# Substitutions in a minibinder against a Streptomyces tetratricopeptide repeat protein

A helical leucine, three residues along from an arginine, marked the site on the target, a tetratricopeptide repeat protein from Streptomyces. The starting 80-residue minibinder met the site with its second and third helices. All structures and binding effects here, however plausible, were computed rather than measured.

Target: MAWIASERGDHYRLTGRHEEASAALRDCLSREPEDANSWAILGELHRLRGEYEEALRHLDHALSPSPDYGYAYAERARVYVALGRTEEARADLERSPTRDGS

Starting binder: MTALEKFIENAEKALAELQKEGKKDLSAEEIDKTIEKAEELAKAVDKAYRETGGTDPKLSDLANNALLVVVDMKRKRKAA

Folding the sequences together gives this model.
């Protein structure tokens, strides 16, 4: 049932229902606390609300078990840009697998 | 050519123009305009990437490279 909650949360995010998305993703994480996708999407939602420190904490949780998760690196870079931490943002962009996939 | 393929082609052209512009000696105003354009491009490509399932490597690469232009231009802006 946790992956269903994660899929529902992503659907709510894509359709702009951010509070419902957050609830579904937290439900998923209560049962599967290592789900990198749910952590990364929660991080994005925090970023969109301007809650940048919370976004960083969630994106760190996504990247700990999934160190080549390009979506999470790109989202964290966006948070670092908003915070004016351009060196950290650049480092995250350089760690994205899509940057050097030749 | 599909609508997605047209979007990608246009985004590639826009990115190339921004990267070329970013290598020039720019005024503060020109840097600010380049940042704005790169942010708009990164946002549009990222939206398309998420809406198409979050797996297209061309869209991911384009979004990341547009963000690199933003970062590099902001570093230039601090120095200007």
């Amino acid at each position: 049932m946790a992956w269903i909650a994660s899929e529902r949360g992503d659907h709510y995010r894509l359709t702009g229902r951010h509070e419902e998305a957050s609830a579904a993703l937290r439900d998923c994480l209560s049962r599967e606390p290592e789900d990198a996708n749910s952590w990364a999407i929660l991080g994005e939602l925090h970023r969109l609300r301007g809650e940048y420190e919370e976004a960083l904490r969630h994106l760190d949780h996504a990247l700990s078990p999934s160190p080549d998760y390009g979506y999470a690196y790109a989202e964290r870079a966006r948070v670092y840009v908003a915070l004016g931490r351009t060196e950290e943002a650049r480092a995250d962009l350089e760690r994205s697998p899509t940057r050097d996939g030749s | 050519m599909t609508a997605l393929e047209k979007f990608i082609e246009n985004a590639e052209k826009a990115l190339a123009e921004l990267q070329k512009e970013g290598k020039k000696d720019l005024s503060a105003e020109e840097i600010d305009k380049t940042i704005e354009k790169a942010e708009e491009l990164a946002k549009a490509v990222d939206k398309a990437y998420r809406e198409t399932g979050g797996t297209d490597p061309k869209l991911s690469d384009l979004a990341n490279n547009a963000l690199l232009v933003v970062v590099d231009m902001k570093r230039k802006r601090k120095a200007a």

## The helical contact face

The first mutant changed Asp46 to Glu, Leu67 to Phe, Val71 to Leu and Lys78 to Leu. Asp46 had touched target Arg78 near Glu75, Leu67 target Arg78 and Leu93, and Val71 target Thr86 and Arg90; Lys78 had no regular partner. The complex was predicted to be looser than with the starting design. No reliable pose emerged, perhaps because larger side chains at 67 and 71 crowded the interface.

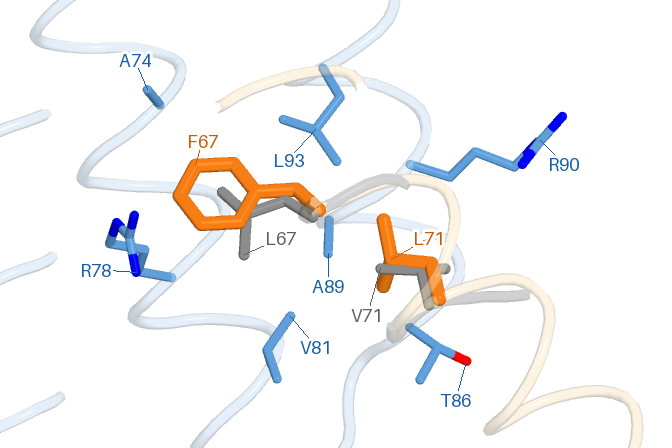
Val71 to Leu and Leu67 to Phe on the earlier pose near target Arg78, Thr86 and Leu93, with old side chains gray, new ones orange and target residues blue. Dashes in these pictures mark polar contacts in a single prediction; the discussion ignores those that don't recur across predictions.

Next came Asn64 to Ile, Leu67 to Glu and Leu68 to Asp. All three had rested on target Leu93, and Asn64 also hydrogen-bonded to target Ser96. This mutant was modelled to bind more loosely. Its placement was uncertain, and two carboxylates would presumably be costly to bury against a leucine.

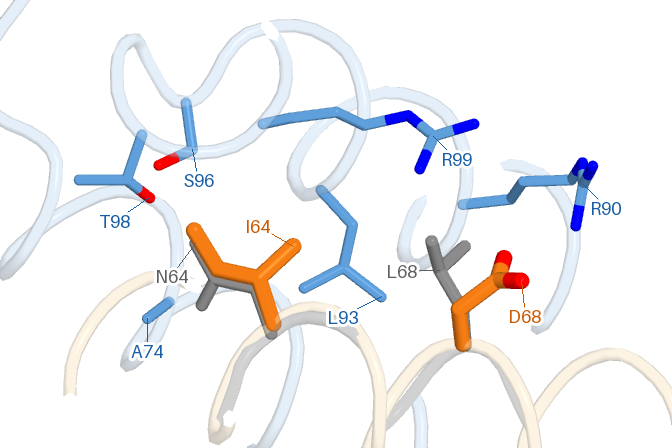
Asn64 to Ile and Leu68 to Asp on the earlier pose, near target Leu93 and Ser96.

Another mutant combined Asp46 to Tyr, Arg50 to Asn, Leu68 to Pro and Lys78 to Arg. Arg50 had touched target Leu14 and paired with Glu44, near Arg13 and Arg47; Asp46 and Leu68 had met target Arg78 and Leu93 respectively. The set impaired predicted binding. No dependable pose was found; proline may have disrupted helix 3 while removing a nonpolar contact.

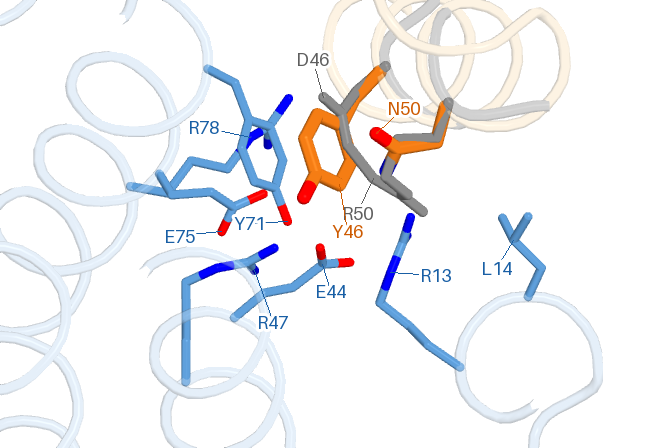
Arg50 to Asn and Asp46 to Tyr on the earlier pose, near target Glu44, Arg47 and Arg78.

Arg50 to Tyr, Asn65 to Ser and Leu68 to Asn replaced the partner of target Glu44, a residue without lasting contacts, and a partner of target Leu93. The computed outcome was a loss of binding. The pose was unresolved, and losing either the salt bridge or the leucine packing could have been responsible.

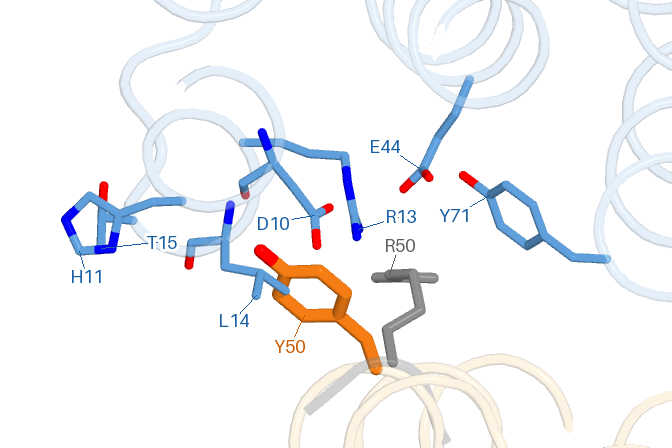
Arg50 to Tyr on the earlier pose, near target Arg13, Leu14 and Glu44.

## The ends of helix 3 and nearby positions

Asp61 to Lys and Arg75 to Asn came together. Asp61 had grazed target Thr98 and Arg99, while Arg75 sat near the like-charged target Arg90. The pair was expected to raise affinity, and this became the best design so far. Lys61 settled against target Thr98, and Asn75 hydrogen-bonded to target Thr86. Trading repulsion for a neutral hydrogen bond plausibly helped, though neither substitution was tested alone.

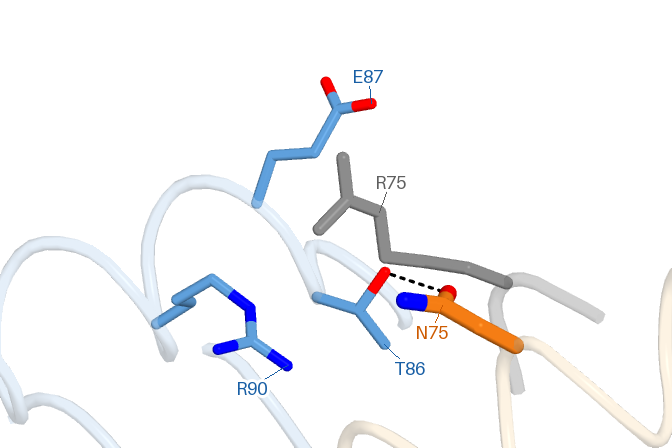
Arg75 to Asn, beside target Thr86, Glu87 and Arg90.

On that background came Lys43 to Glu, Tyr49 to Phe, Ser60 to Arg and Lys61 to Phe. The first two had no stable contacts, Ser60 brushed target Pro97, and Lys61 touched target Thr98. With these, the target was predicted to find an essentially unchanged partner, and they were dropped. Glu43 and Phe49 only skimmed target Arg78 and Tyr71, and Arg60 found no partner. Phe61 still met target Thr98, suggesting that this contact needed no charge.

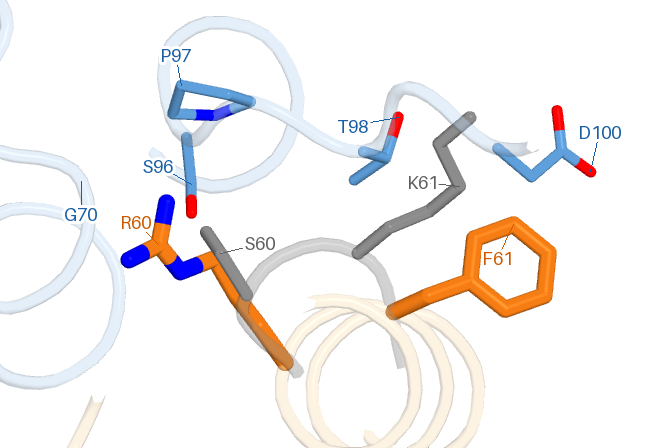
Lys61 to Phe and Ser60 to Arg, near target Pro97 and Thr98.

## Around target Leu93 and Thr86

The next mutant carried Lys47 to Tyr, Asn64 to Phe, Leu67 to Asp and Asn75 to Tyr. Lys47 had no regular partner, Asn64 and Leu67 lay on target Leu93, and Asn75 bonded to target Thr86. The modelled complex was far looser than with the best design so far. It had no trustworthy pose; possible causes included charge at 67 and bulky rings replacing small amides.

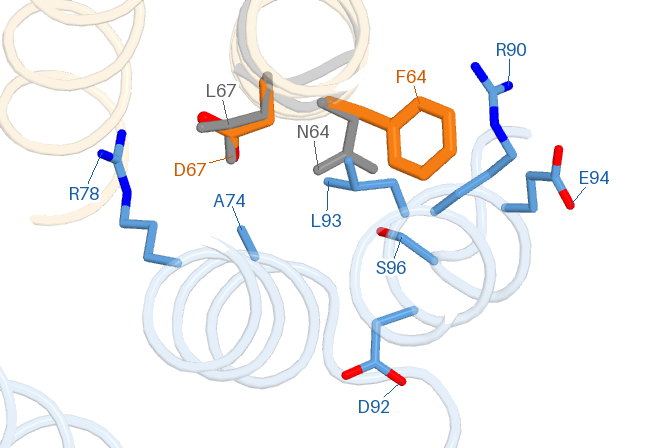
Asn64 to Phe and Leu67 to Asp on the earlier pose, near target Arg78 and Leu93.

Glu51 to Asp and Leu67 to Ser altered one residue without lasting contacts and one lying against target Arg78 and Leu93. This mutant was predicted to bind much more loosely. No pose was convincing. Serine probably left a gap where leucine had covered nonpolar surface, although aspartate could also have weakened helix 2.

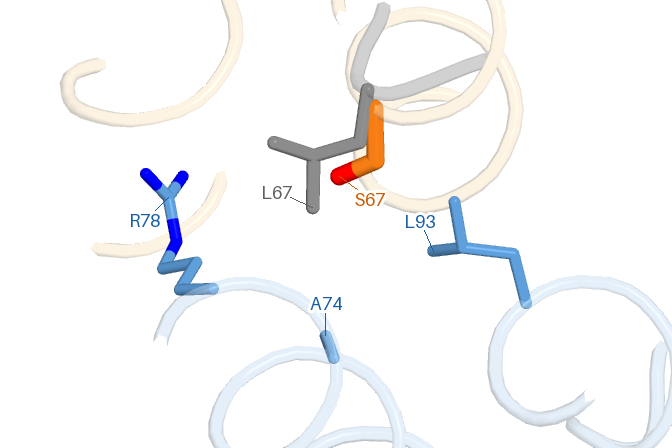
Leu67 to Ser on the earlier pose, near target Ala74, Arg78 and Leu93.

Lys47 to Arg, Leu68 to Tyr, Val71 to Gln and Lys74 to Arg followed. Lys47 had been free, while Leu68 touched target Leu93, Val71 target Thr86 and Arg90, and Lys74 target Val81 and Thr86. Together they sharply impaired computed binding. The binder could not be placed reliably, possibly because three neighbouring contact residues all grew.

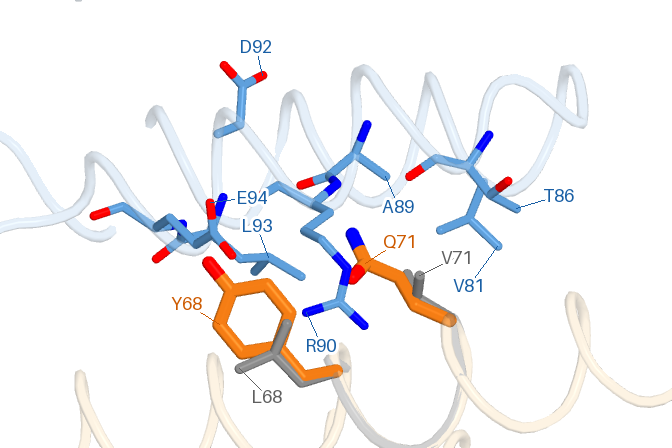
Val71 to Gln and Leu68 to Tyr on the earlier pose, near target Thr86, Arg90 and Leu93.

Lys47 to Gln was then paired with Val71 to Phe, again changing the free lysine and the valine against target Thr86 and Arg90. The predicted outcome was a large loss of binding. The pose was doubtful. Like leucine and glutamine, phenylalanine may have been too large for position 71.

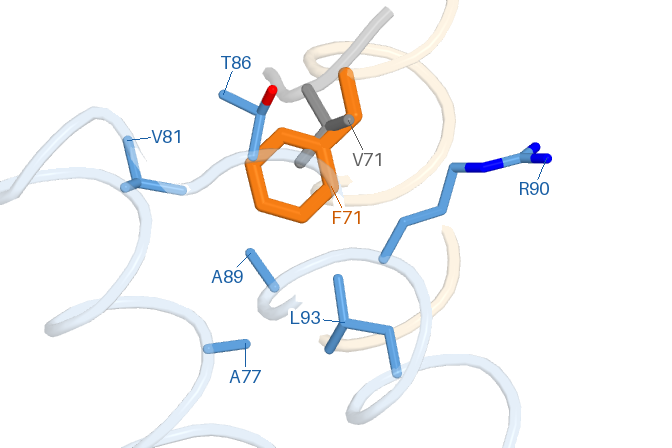
Val71 to Phe, near target Val81, Thr86, Arg90 and Leu93.

Another mutant joined Lys43 to Glu, Thr55 to Leu in a loop, and Leu68 to Glu. Only Leu68 had held a steady contact, with target Leu93. These substitutions were expected to lower affinity. Glu68 scarcely reached that leucine, and the other two stayed unengaged. Binder Asp46 gained a salt bridge to target Arg47, while Arg50 lost one it had formed with target Glu75. Reduced nonpolar packing at 68 was a likely contributor.

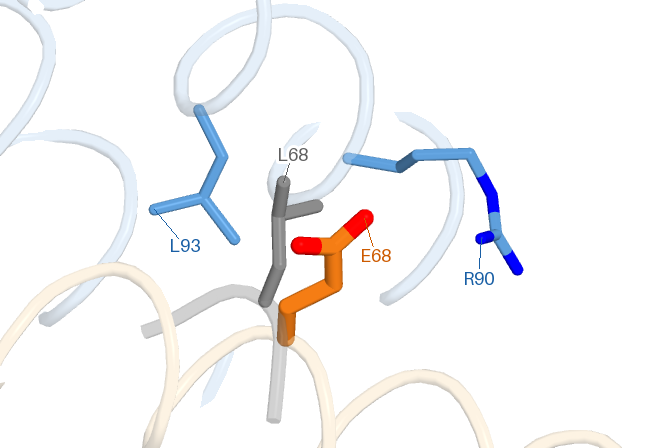
Leu68 to Glu, beside target Arg90 and Leu93.

## Helix 2 and its surroundings

Lys43 to Gln and Tyr49 to Ile replaced two residues lacking regular target contacts. With both, the target was modelled to find about as tight a partner as before, and neither was kept. Both new side chains remained unengaged, which may explain the indifference. Binder Ser60 came to rest on target Thr98, and Arg50 lost its bridge to target Glu75.

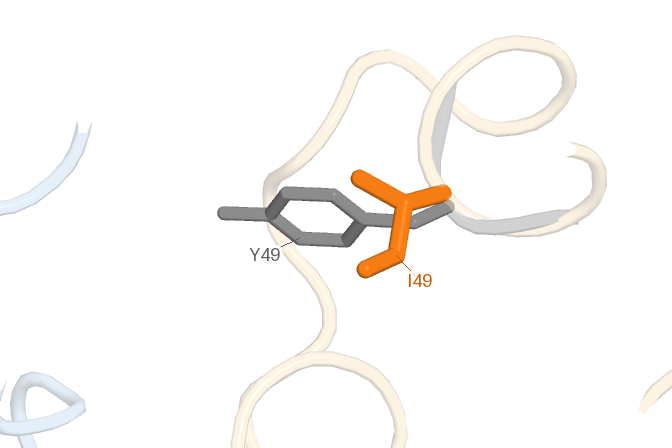
Tyr49 to Ile, with the old binder laid onto the new pose and no target residue close enough to draw.

Next were Tyr49 to Arg, Arg50 to Ile and Ser60 to Asn. Tyr49 had been free and Ser60 had brushed target Pro97; Arg50 had bridged target Glu44 and Glu75 and touched Tyr71, near Arg13. The complex was predicted to be far tighter, making this the best design so far. The pose shifted: Arg49 paired with target Glu75, despite nearby Arg47 and Arg78, Ile50 met target Leu48, and Asn60 had no partner. Binder Asp46 also bridged to target Arg47, and Leu67 reached target Ala77. Moving the arginine apparently preserved charge pairing while freeing position 50 for nonpolar packing.

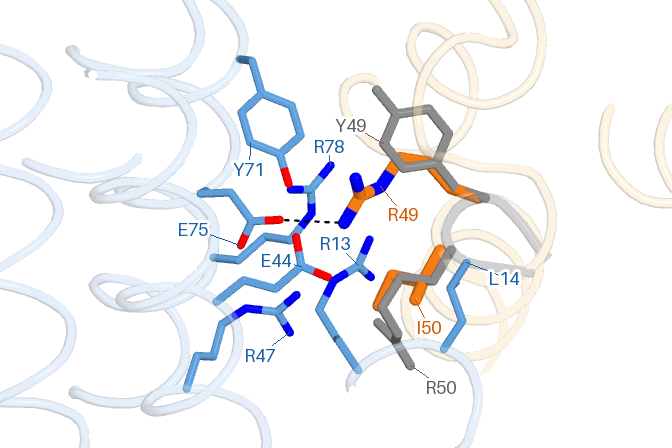
Arg50 to Ile and Tyr49 to Arg, with the old binder laid onto the new pose, near target Glu44, Arg47 and Glu75.

From there, Arg49 to Glu and Ile50 to Lys replaced the partners of target Glu75 and Leu48. This mutant was computed to bind far more loosely. No credible pose remained. Glutamate would presumably repel the former acidic partner, and lysine would bring charge to a nonpolar contact.

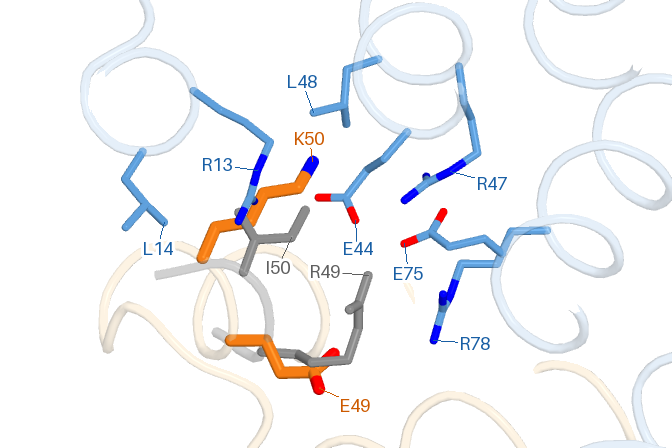
Arg49 to Glu and Ile50 to Lys on the earlier pose, near target Glu44, Leu48 and Glu75.

Arg49 to Glu returned with Glu51 to Asp and Asp72 to Leu. Arg49 had paired with target Glu75 and Asp72 with target Arg90, while Glu51 was free. The trio greatly impaired predicted binding. Its pose was also uncertain, plausibly because salt bridges were removed from both helices at once.

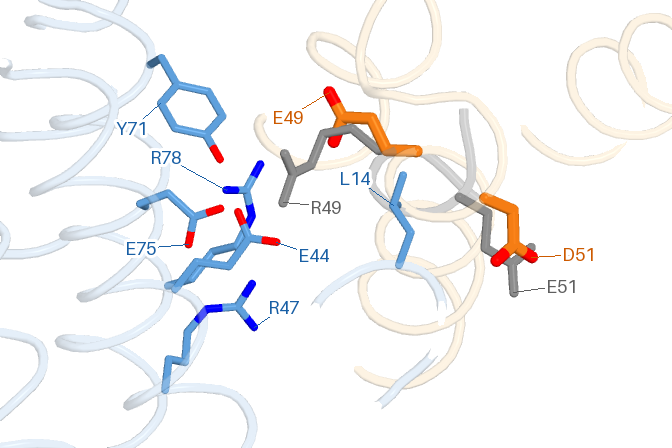
Arg49 to Glu and Glu51 to Asp on the earlier pose, near target Glu44, Arg47 and Glu75.

Ala11 to Gly in helix 1, Val45 to Ala and Ala48 to Val in helix 2, and Ala80 to Leu at the tail all changed residues without lasting target contacts. The computed outcome was a gain in binding, and all four were kept. None engaged the target, so their own contacts did not explain the gain. Elsewhere, binder Asp46 packed against target Arg78, Asn64 exchanged target Leu93 and Ser96 for a hydrogen bond to Arg78, and Asn65 bonded to the target Thr98 backbone.

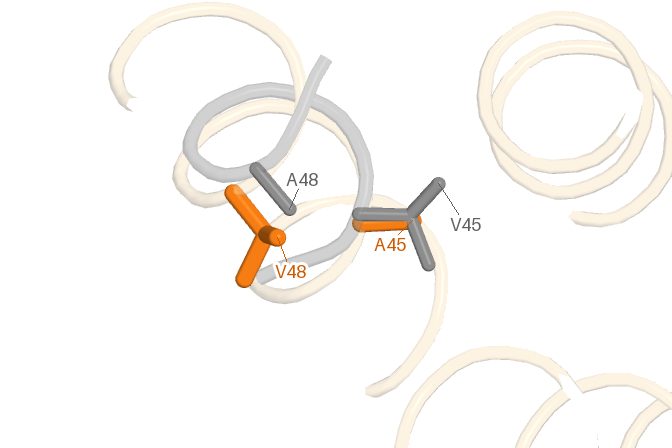
Ala48 to Val and Val45 to Ala, with no target residue close enough to draw.

## The interface as a whole

That mutant was the best overall, with a confidently modelled interface and much stronger predicted binding than the start. It carried Gly11, Ala45, Val48, Arg49, Ile50, Asn60, Lys61, Asn75 and Leu80.

Final binder: MTALEKFIENGEKALAELQKEGKKDLSAEEIDKTIEKAEELAKAADKVRIETGGTDPKLNKLANNALLVVVDMKNKRKAL

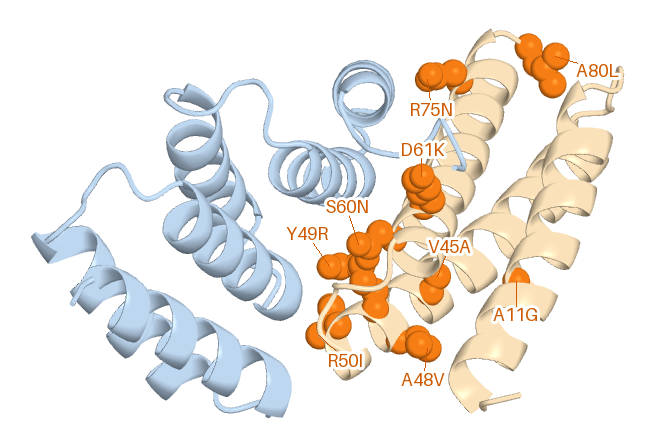
The final complex, with the target pale blue, the binder pale orange and side chains differing from the start as orange spheres.

The predictions favored an aliphatic centre on binder helix 3: Leu67 against target Ala77, Arg78, Val81 and Leu93, Leu68 against target Arg90 and Leu93, and compact Val71 against target Thr86 and Arg90. Around it they favored neutral hydrogen bonders, with Asn64, Asn65 and Asn75 meeting target Arg78, Thr98 and Thr86 respectively. Binder Lys74 and Lys78 also met target Thr86.

Further out, the favored design matched charges: binder Asp46 with target Arg47 and Arg78, Arg49 with target Glu44 and Glu75, and Asp72 with target Arg90, alongside nonpolar Ile50 on target Leu48. Although substitutions were always tested in groups, the predictions argued against polar or aromatic residues at binder positions 67 and 68, proline within helix 3, extra bulk at 71, an acid at 49, and arginine at 75 beside target Arg90.